# Antibody variants against the PH domain of opy1

A leucine on a loop of the target was the most distinctive feature of this site: in the starting model, side chains from both antibody chains gathered around it. The target was the PH domain of the pleckstrin homology domain protein opy1 from Schizosaccharomyces pombe, and the binder was an antibody Fv. Every structure and every effect on binding described here came from computation, not experiment.

Target sequence: KVLMQGTIHWLHGNLHRWSKCWAVVRGYGMTIYNTNREYKPVKVIPIADIQDVAEINVPESSHKYFFTVITQNKPIEFRVDNEDSLILWVAALKTSID

Starting design: VH: QVQLQESGPGLVKPSETLSLTCTVSGFSISRYHWHWVRQAPGKGLEWLGVINTGGSTEYNTPFTSRLTISVDTSKNQFSLKLSSVTAADTAVYYCARQRSGGGLYWGQGTLVTVSS VL: EIVLTQSPDFQSVTPKEKVTITCRASQSVDFALHWYQQKPDQSPKLLIKHATELQSGIPSRFSGSGSGTDFTLTINSLEAEDAATYYCQQILSFPDTFGQGTKLEIK

Predicted structure:
């Protein structure tokens, strides 16, 4: 069952630059693909590896909507376009952890 | 705070190689991404390139044939070599530190003059 | 390569006035745009990252706005020490690029 999916940005690659990706959250974790065809995962984040999800509390005038998936390894940073999207992504990930 | 200090010869002859080193103190070089940027006298900022500790690089297009950026983790330093210089390469050269996806924190800069 | 065009190139301003500097990108840079202040004979200093995020230690009179192709740096009540050259920078797509700069002077 898909809890959340869509095109978002993540910090990715050897030089950690913002890239668009297709991300999918299910009960067993989060999977990142290059396109919505979901042909081959670029990254799989199993739910067992997700310790927490933190969002950046940005003042309204800043219009920045970020969340961080805190894993056993390195945190993975994501950006979304609006506050409603941020709420949905964080809720889906926290539902999966529970 | 992190301190970045550029060092190298202030005068380089045309056709020779400009060689600079950035010494990093206060942080391990392996925690960040490292940039070189230059500024010709009275002109704007020109991005040269970036390196991570693993040796992955990106260079600005006009410099891909002349520029090498390298890292020496044992000395906590990274370096710039720009070959075949001309007077157009006269500039203040800055090294800079970047957290992933963020902005630059700059060194003090060092003037390099290319002249006979 | 993404070209950033700043306006104005130069502005002579009176203290306490509101100053607006613009940066226009030749194609969308989303939010991956930073602003720097460079005082004479000094290194650039990061003011704002990701278009709108004010850096710690930067006075609140500075603010950034915009996304995509049109960005604005605002100084709400100019102080004498704000006389400097301001640069925008995009980091969405290599090569990283800077605007040509906007020089502010005090009348």
């Amino acid at each position: 069952k898909v809890l959340m999916q869509g095109t978002i940005h993540w910090l990715h690659g050897n030089l950690h630059r913002w890239s668009k990706c297709w991300a999918v959250v299910r009960g067993y974790g989060m999977t990142i693909y290059n396109t919505n065809r979901e042909y081959k995962p670029v990254k799989v984040i199993p739910i067992a590896d997700i310790q927490d999800v933190a969002e950046i509390n940005v003042p309204e005038s800043s219009h920045k909507y970020f969340f961080t998936v805190i894993t056993q390894n390195k945190p993975i940073e994501f950006r979304v376009d609006n506050e409603d999207s941020l709420i949905l992504w964080v809720a889906a990930l926290k539902t999966s952890i529970d | 705070q992190v301190q970045l200090q550029e060092s190298g010869p202030g005068l380089v002859k045309p056709s020779e190689t400009l060689s600079l080193t950035c010494t990093v103190s206060g942080f391990s070089i392996s925690r960040y991404h490292w940039h070189w940027v230059r500024q010709a006298p009275g002109k704007g900022l020109e991005w040269l390139g970036v390196i991570n500790t693993g040796g992955s690089t990106e260079y600005n297009t006009p410099f891909t044939s002349r520029l090498t950026i390298s890292v020496d983790t044992s000395k906590n330093q990274f370096s710039l070599k720009l070959s075949s210089v001309t007077a157009a390469d006269t500039a203040v050269y800055y090294c800079a530190r970047q957290r992933s996806g963020g902005g630059l924190y700059w060194g003090q800069g060092t003037l390099v003059t290319v002249s006979s | 390569e993404i070209v950033l065009t700043q306006s104005p190139d130069f502005q002579s301003v009176t203290p306490k006035e509101k100053v607006t500097i613009t940066c226009r990108a030749s194609q969308s840079v989303d939010f991956a745009l930073h602003w720097y202040q460079q005082k004479p004979d000094q290194s650039p200093k990061l003011l704002i990252k990701h278009a709108t995020e004010l850096q710690s230690g930067i006075p609140s009179r500075f603010s950034g706005s915009g996304s995509g192709t049109d960005f604005t740096l605002t100084i709400n009540s100019l102080e004498a020490e704000d006389a400097a050259t301001y640069y925008c920078q995009q980091i969405l797509s290599f090569p990283d690029t800077f605007g040509q700069g906007t020089k502010l002077e005090i009348k």

Antibody residues are marked heavy or light and numbered sequentially along each chain, not by an antibody numbering scheme.

At the start, heavy H33, V50, N52 and E58 and light F94 surrounded that leucine, target L15. Light D96 formed a salt bridge with target R17, and light F31 lay against target H9, W18 and R79 on the strands. Each mutant was built from, and compared with, the best design up to that point, called the current lead.

## Heavy H33→F and heavy T53→S

The mutant carrying heavy H33→F and T53→S ranked better than the start and became the current lead. In CDR-H1, the histidine had rested against target L15 and H16 and hydrogen-bonded to the L15 backbone. Phenylalanine gave up the bond but kept the packing, for which a nonpolar ring is well suited. Heavy position 53, in CDR-H2, had no lasting contact before or after. The contacts did not explain the gain, and neither mutation could be credited alone.

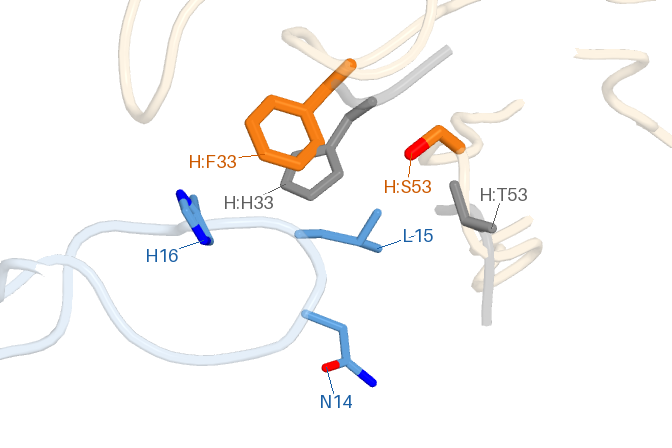
Heavy H33→F and T53→S are shown with target N14, L15 and H16, with old side chains in gray, new ones in orange and target residues in blue. These views use one predicted model apiece and draw its polar contacts as dashes; the text goes by what most predictions agree on, which may be fewer bonds.

## Light Q55→E and light L92→D

Together, light Q55→E and L92→D were predicted to weaken binding greatly, and both were dropped. The glutamine in CDR-L2 had made no regular contact, while the leucine in CDR-L3 had grazed target W18. The mutant could not be placed reliably, so its contacts were unknown. A carboxylate beside a tryptophan ring may have been costly, although either new charge could have been responsible.

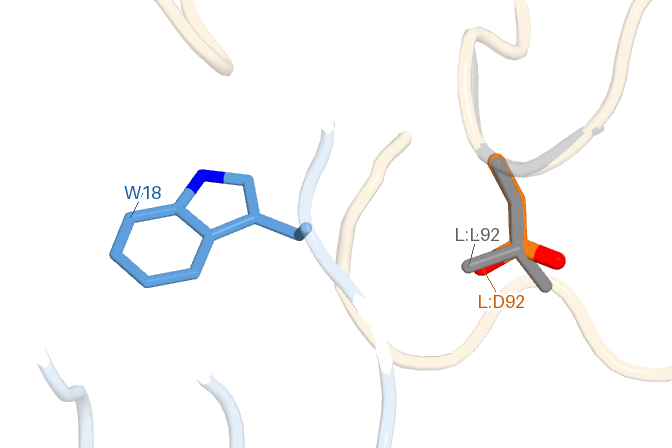
Light L92→D is shown beside target W18, with the mutant laid onto the current lead's pose.

## Heavy R99→A

Heavy R99→A ranked far worse, leaving the current lead unchanged. This CDR-H3 arginine had held no steady contact with the target, and the alanine mutant had no dependable pose. No lost contact accounted for the result, which suggested an indirect effect, perhaps on loop shape.

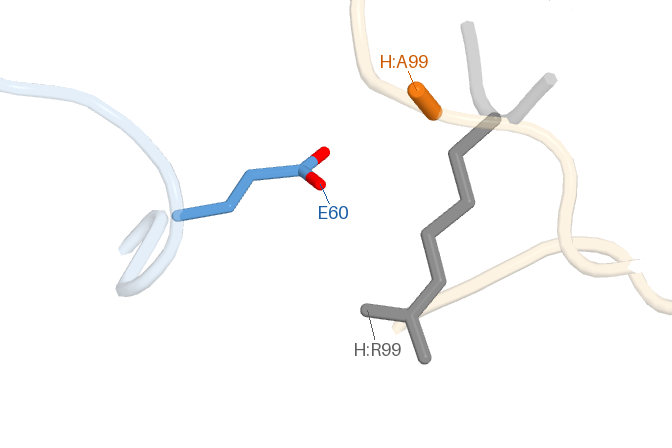
Heavy R99→A is shown with target E60.

## Light L54→I

Light L54→I was predicted to be harmless but brought no gain, so leucine stayed. Neither side chain engaged the target consistently from this CDR-L2 position. Exchanging two hydrophobic isomers there probably left the binding surface much as it was.

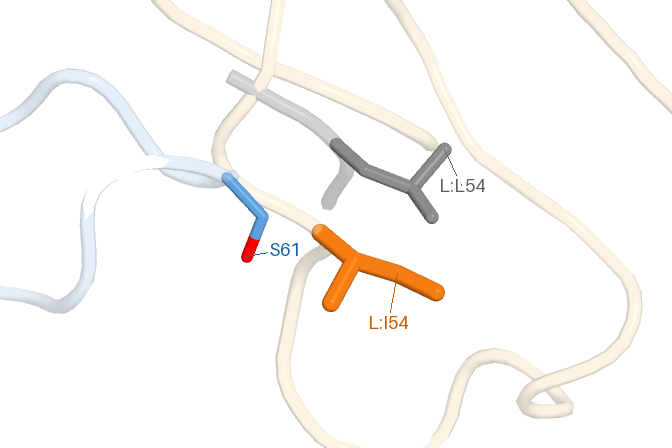
Light L54→I is shown with target S61.

## Heavy F33→Y and heavy G101→V

With heavy F33→Y and G101→V, the antibody was expected to be a much weaker binder, and the pair was discarded. The phenylalanine had packed against target L15 and H16, while the backbone of the CDR-H3 glycine had hydrogen-bonded to target H16 and W18. No trustworthy pose emerged for the mutant. A branched valine could have obstructed that close backbone approach, though the tyrosine hydroxyl might also have fitted poorly.

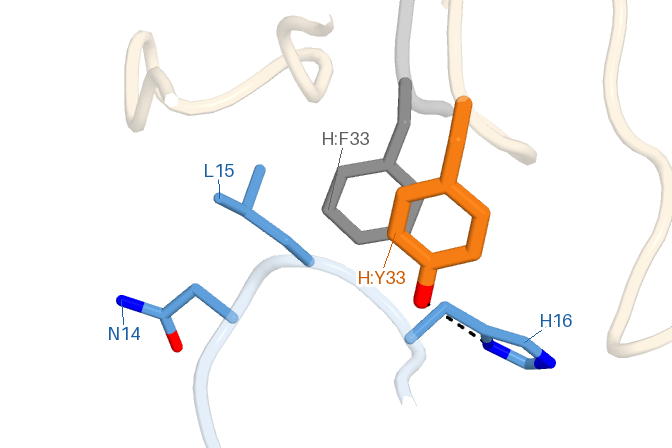
Heavy F33→Y is shown with target N14, L15 and H16.

## Heavy G101→T and light I91→T

Pairing heavy G101→T with light I91→T gave a mutant that ranked worse and was set aside. In the current lead, heavy G101 had bonded to target H16 and W18, and light I91, in CDR-L3, to target R17, both through their backbones. The mutant's placement was too uncertain to show what survived. Threonine branches like valine, so crowding at the glycine's position was again plausible, but this pair did not isolate it.

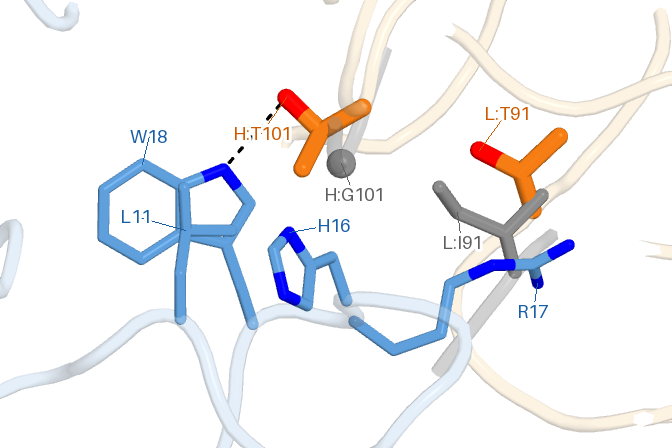
Heavy G101→T and light I91→T are shown with target L11, H16, R17 and W18.

## Heavy F33→L and heavy V50→W

Heavy F33→L with V50→W was predicted to be very harmful, and neither was kept. Both original residues had touched target L15, the valine from CDR-H2, and the phenylalanine had also reached target H16. The mutant yielded no reliable arrangement. Tryptophan may have filled the space the target leucine needed, and losing the ring at heavy position 33 may have added to the cost.

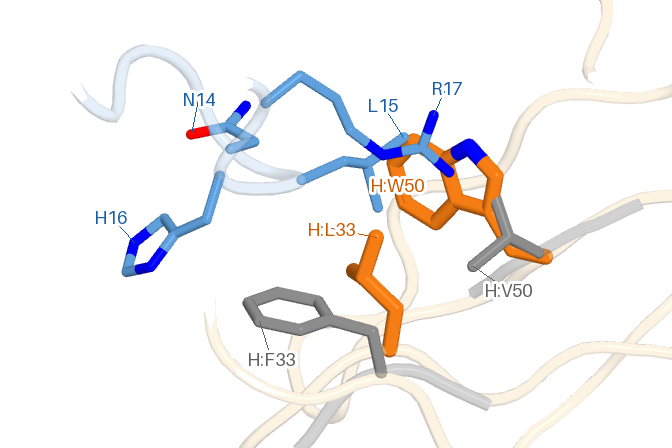
Heavy F33→L and V50→W are shown with target N14, L15, H16 and R17, with the mutant laid onto the current lead's pose.

## Light F94→H

The light F94→H mutant was predicted to bind far more weakly, so phenylalanine remained. From CDR-L3, its ring had lain against target L15 and R17; with histidine, the complex could not be modelled with confidence. Because this mutation stood alone, it suggested that a smaller, more polar ring was a poor partner for the leucine and the hydrocarbon stem of the arginine.

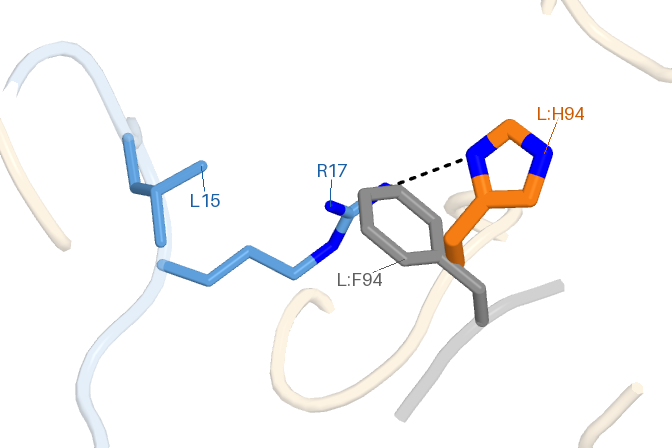
Light F94→H is shown with target L15 and R17.

## Light L92→M

Light L92→M left the ranking about level and was not adopted. Methionine brushed target W18 just as leucine had. This marginal contact apparently tolerated another nonpolar side chain of similar size.

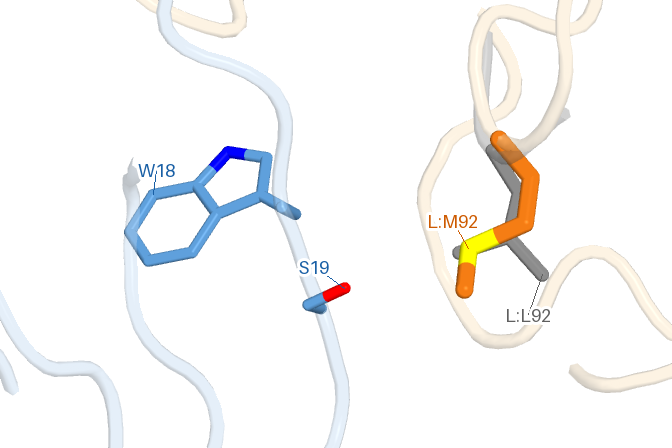
Light L92→M is shown with target W18 and S19.

## Heavy V50→F and light E53→Y

A much weaker binder was expected from heavy V50→F with light E53→Y, and the current lead stood. The valine had packed against target L15. The CDR-L2 glutamate had lain against target S62 and K64 and formed salt bridges with target K64 and R79. The mutant's pose was unresolved, but each change had a plausible cost: tyrosine could not replace the negative charge, and phenylalanine, like tryptophan earlier, added bulk beside the target leucine.

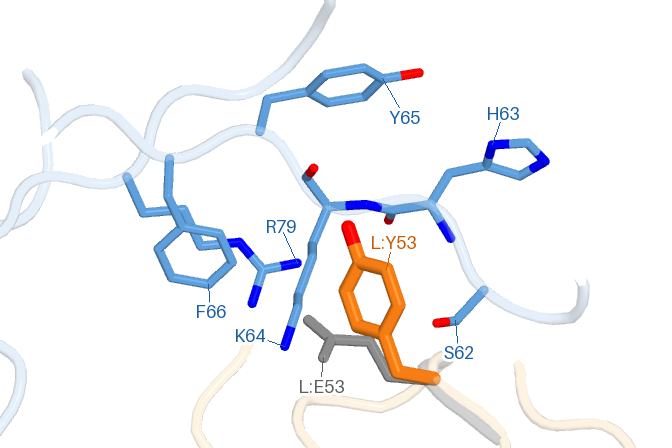
Light E53→Y is shown with target S62, H63, K64, Y65, F66 and R79, with the mutant laid onto the current lead's pose.

## Heavy E58→S and light D30→G

Heavy E58→S and light D30→G together ranked far worse and were not carried forward. The glutamate in CDR-H2 had helped enclose target L15. The aspartate in CDR-L1 had packed and hydrogen-bonded with target H9 and made a salt bridge to target K20. No credible pose was found for the mutant. Glycine could supply none of those side-chain bonds, a likely penalty, although the shorter serine may also have mattered.

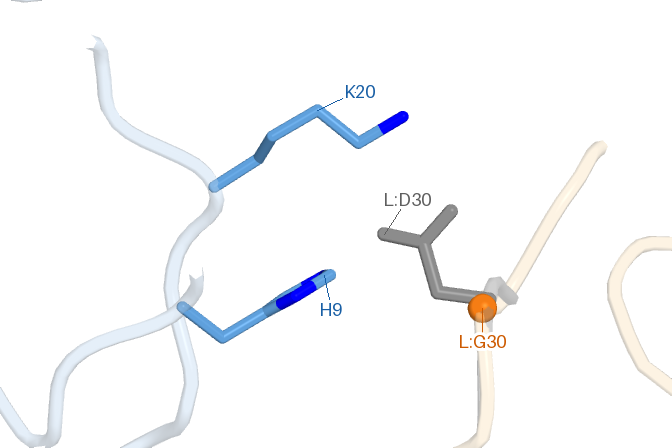
Light D30→G is shown with target H9 and K20, with the mutant laid onto the current lead's pose.

## Heavy R99→A and light I91→T

Heavy R99→A combined with light I91→T was predicted to strengthen binding, and this mutant became the current lead. Light T91 kept the backbone hydrogen bond to target R17 and now also packed against that residue. Heavy A99 lightly touched target E60, whereas the arginine had had no regular partner.

The pose shifted as well. Heavy R97 gained a salt bridge with target E60, heavy Q98 hydrogen-bonded to the backbone of target L15, and heavy F33 reached target N14. In exchange, heavy N52 and S56 lost their hydrogen bonds to target N14, and heavy N52 no longer packed against target L15.

Heavy R99→A alone had ranked far worse on the same background, so its effect depended on light position 91. The two smaller side chains may together have let the antibody settle differently. Light I91→T was never tested alone.

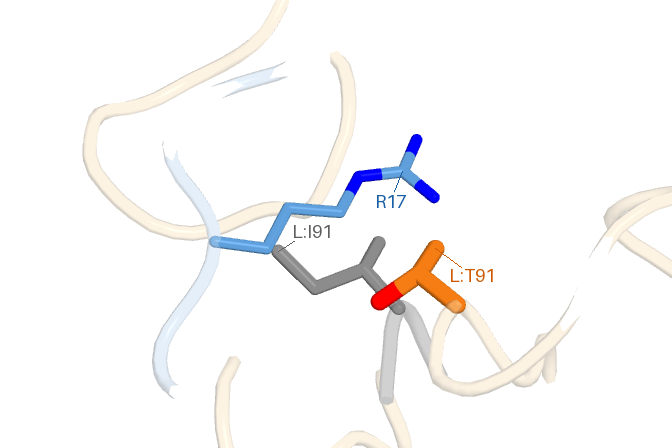
Light I91→T is shown with target R17.

## Heavy A99→S and heavy G101→T

Heavy A99→S with G101→T was predicted to weaken binding sharply, and both were left behind. In the shifted pose, the alanine had skimmed target E60, and the glycine had just reached target L11, H16, R17 and W18. The mutant had no convincing placement. Every mutant that replaced this glycine had ranked lower, consistent with a shortage of room, though each had carried a second mutation.

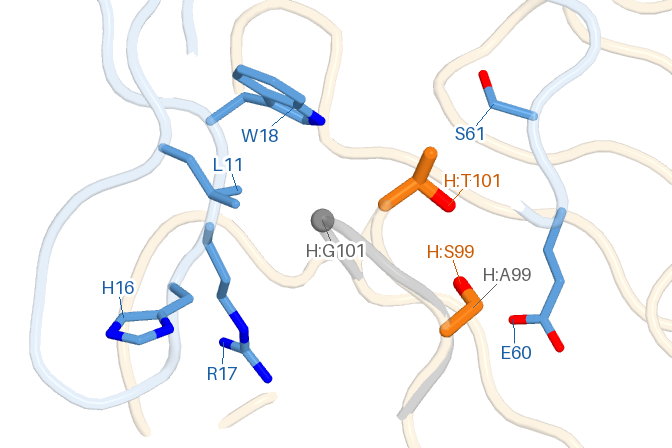
Heavy A99→S and G101→T are shown with target L11, H16, R17, W18, E60 and S61, with the mutant laid onto the current lead's pose.

## Heavy F33→H

The heavy F33→H mutant was predicted to bind more tightly and took over as the current lead. Phenylalanine had packed against target N14, L15 and H16. Histidine, the starting residue, kept the packing on target L15 and hydrogen-bonded to its backbone and to target H16. Heavy N52 also regained its bond to the backbone of target N14.

A ring able to both pack and bond apparently suited this pose. The opposite exchange had been part of a favorable pair earlier, so either the preference depended on the pose or heavy T53→S had supplied that gain.

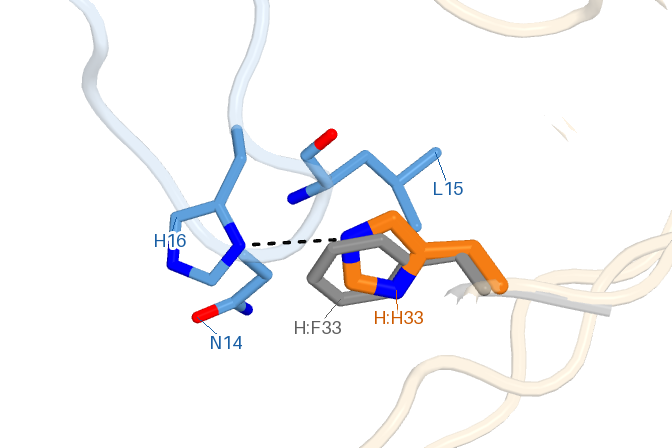
Heavy F33→H is shown with target N14, L15 and H16.

## Light F31→E

Light F31→E ranked far worse and was rejected. The CDR-L1 phenylalanine had packed against target H9, W18 and R79. Glutamate held no lasting contact, and the antibody adopted a different pose. Although the nearby arginine offered an opposite charge, these flat side chains seemed to favor an aromatic face over a carboxylate.

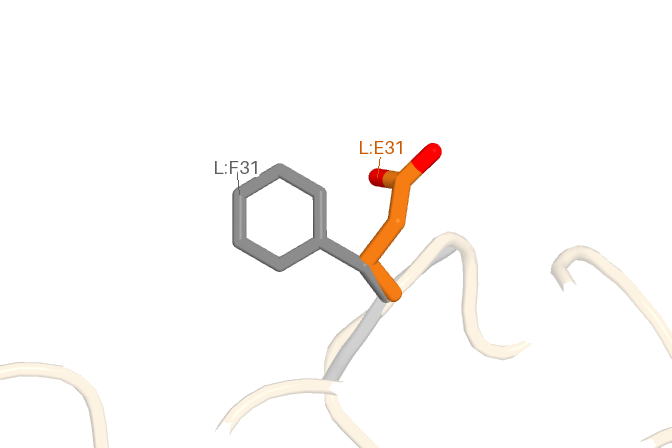
Light F31→E is shown with the previous binder laid onto the new pose, where no target residue was close enough to be drawn.

## The resulting design

The best design overall was the one produced by heavy F33→H. It differed from the start by heavy T53→S, heavy R99→A and light I91→T, and ranked far better, although its interface was predicted with only moderate confidence.

Final design: VH: QVQLQESGPGLVKPSETLSLTCTVSGFSISRYHWHWVRQAPGKGLEWLGVINSGGSTEYNTPFTSRLTISVDTSKNQFSLKLSSVTAADTAVYYCARQASGGGLYWGQGTLVTVSS VL: EIVLTQSPDFQSVTPKEKVTITCRASQSVDFALHWYQQKPDQSPKLLIKHATELQSGIPSRFSGSGSGTDFTLTINSLEAEDAATYYCQQTLSFPDTFGQGTKLEIK

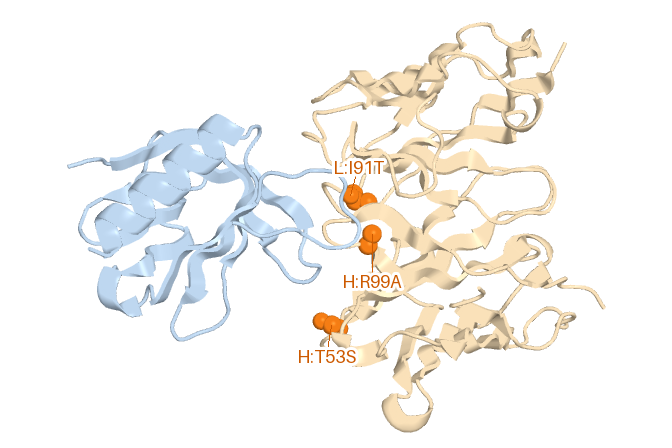
The whole final complex is shown with the target in pale blue, the binder in pale orange and the side chains that differ from the start as orange spheres.

## What this target wanted from a binder

Around target L15, the predictions favored a fitted, largely nonpolar enclosure: a compact valine at heavy position 50 and a phenylalanine at light position 94. Polar side chains secured the loop's backbone, with heavy H33 and Q98 bonding to target L15 and heavy N52 to target N14.

On the strands, they favored aromatic light F31 against target H9, W18 and R79, joined by light H50 at W18 and R79. Acidic side chains met the basic ones, pairing light D30 with target K20, light E53 with target R79 and light D96 with target R17. Small residues at heavy 99 and light 91, alanine and threonine, were favored as a pair, in a pose that brought heavy R97 to target E60.

The clearest changes to avoid were histidine at light 94, glutamate at light 31, and alanine at heavy 99 without its threonine partner. With less certainty, because the mutations came in pairs, the predictions also disfavored large rings at heavy 50, branched replacements for heavy G101, an acid at light 92, and loss of the carboxylates at light 30 and 53.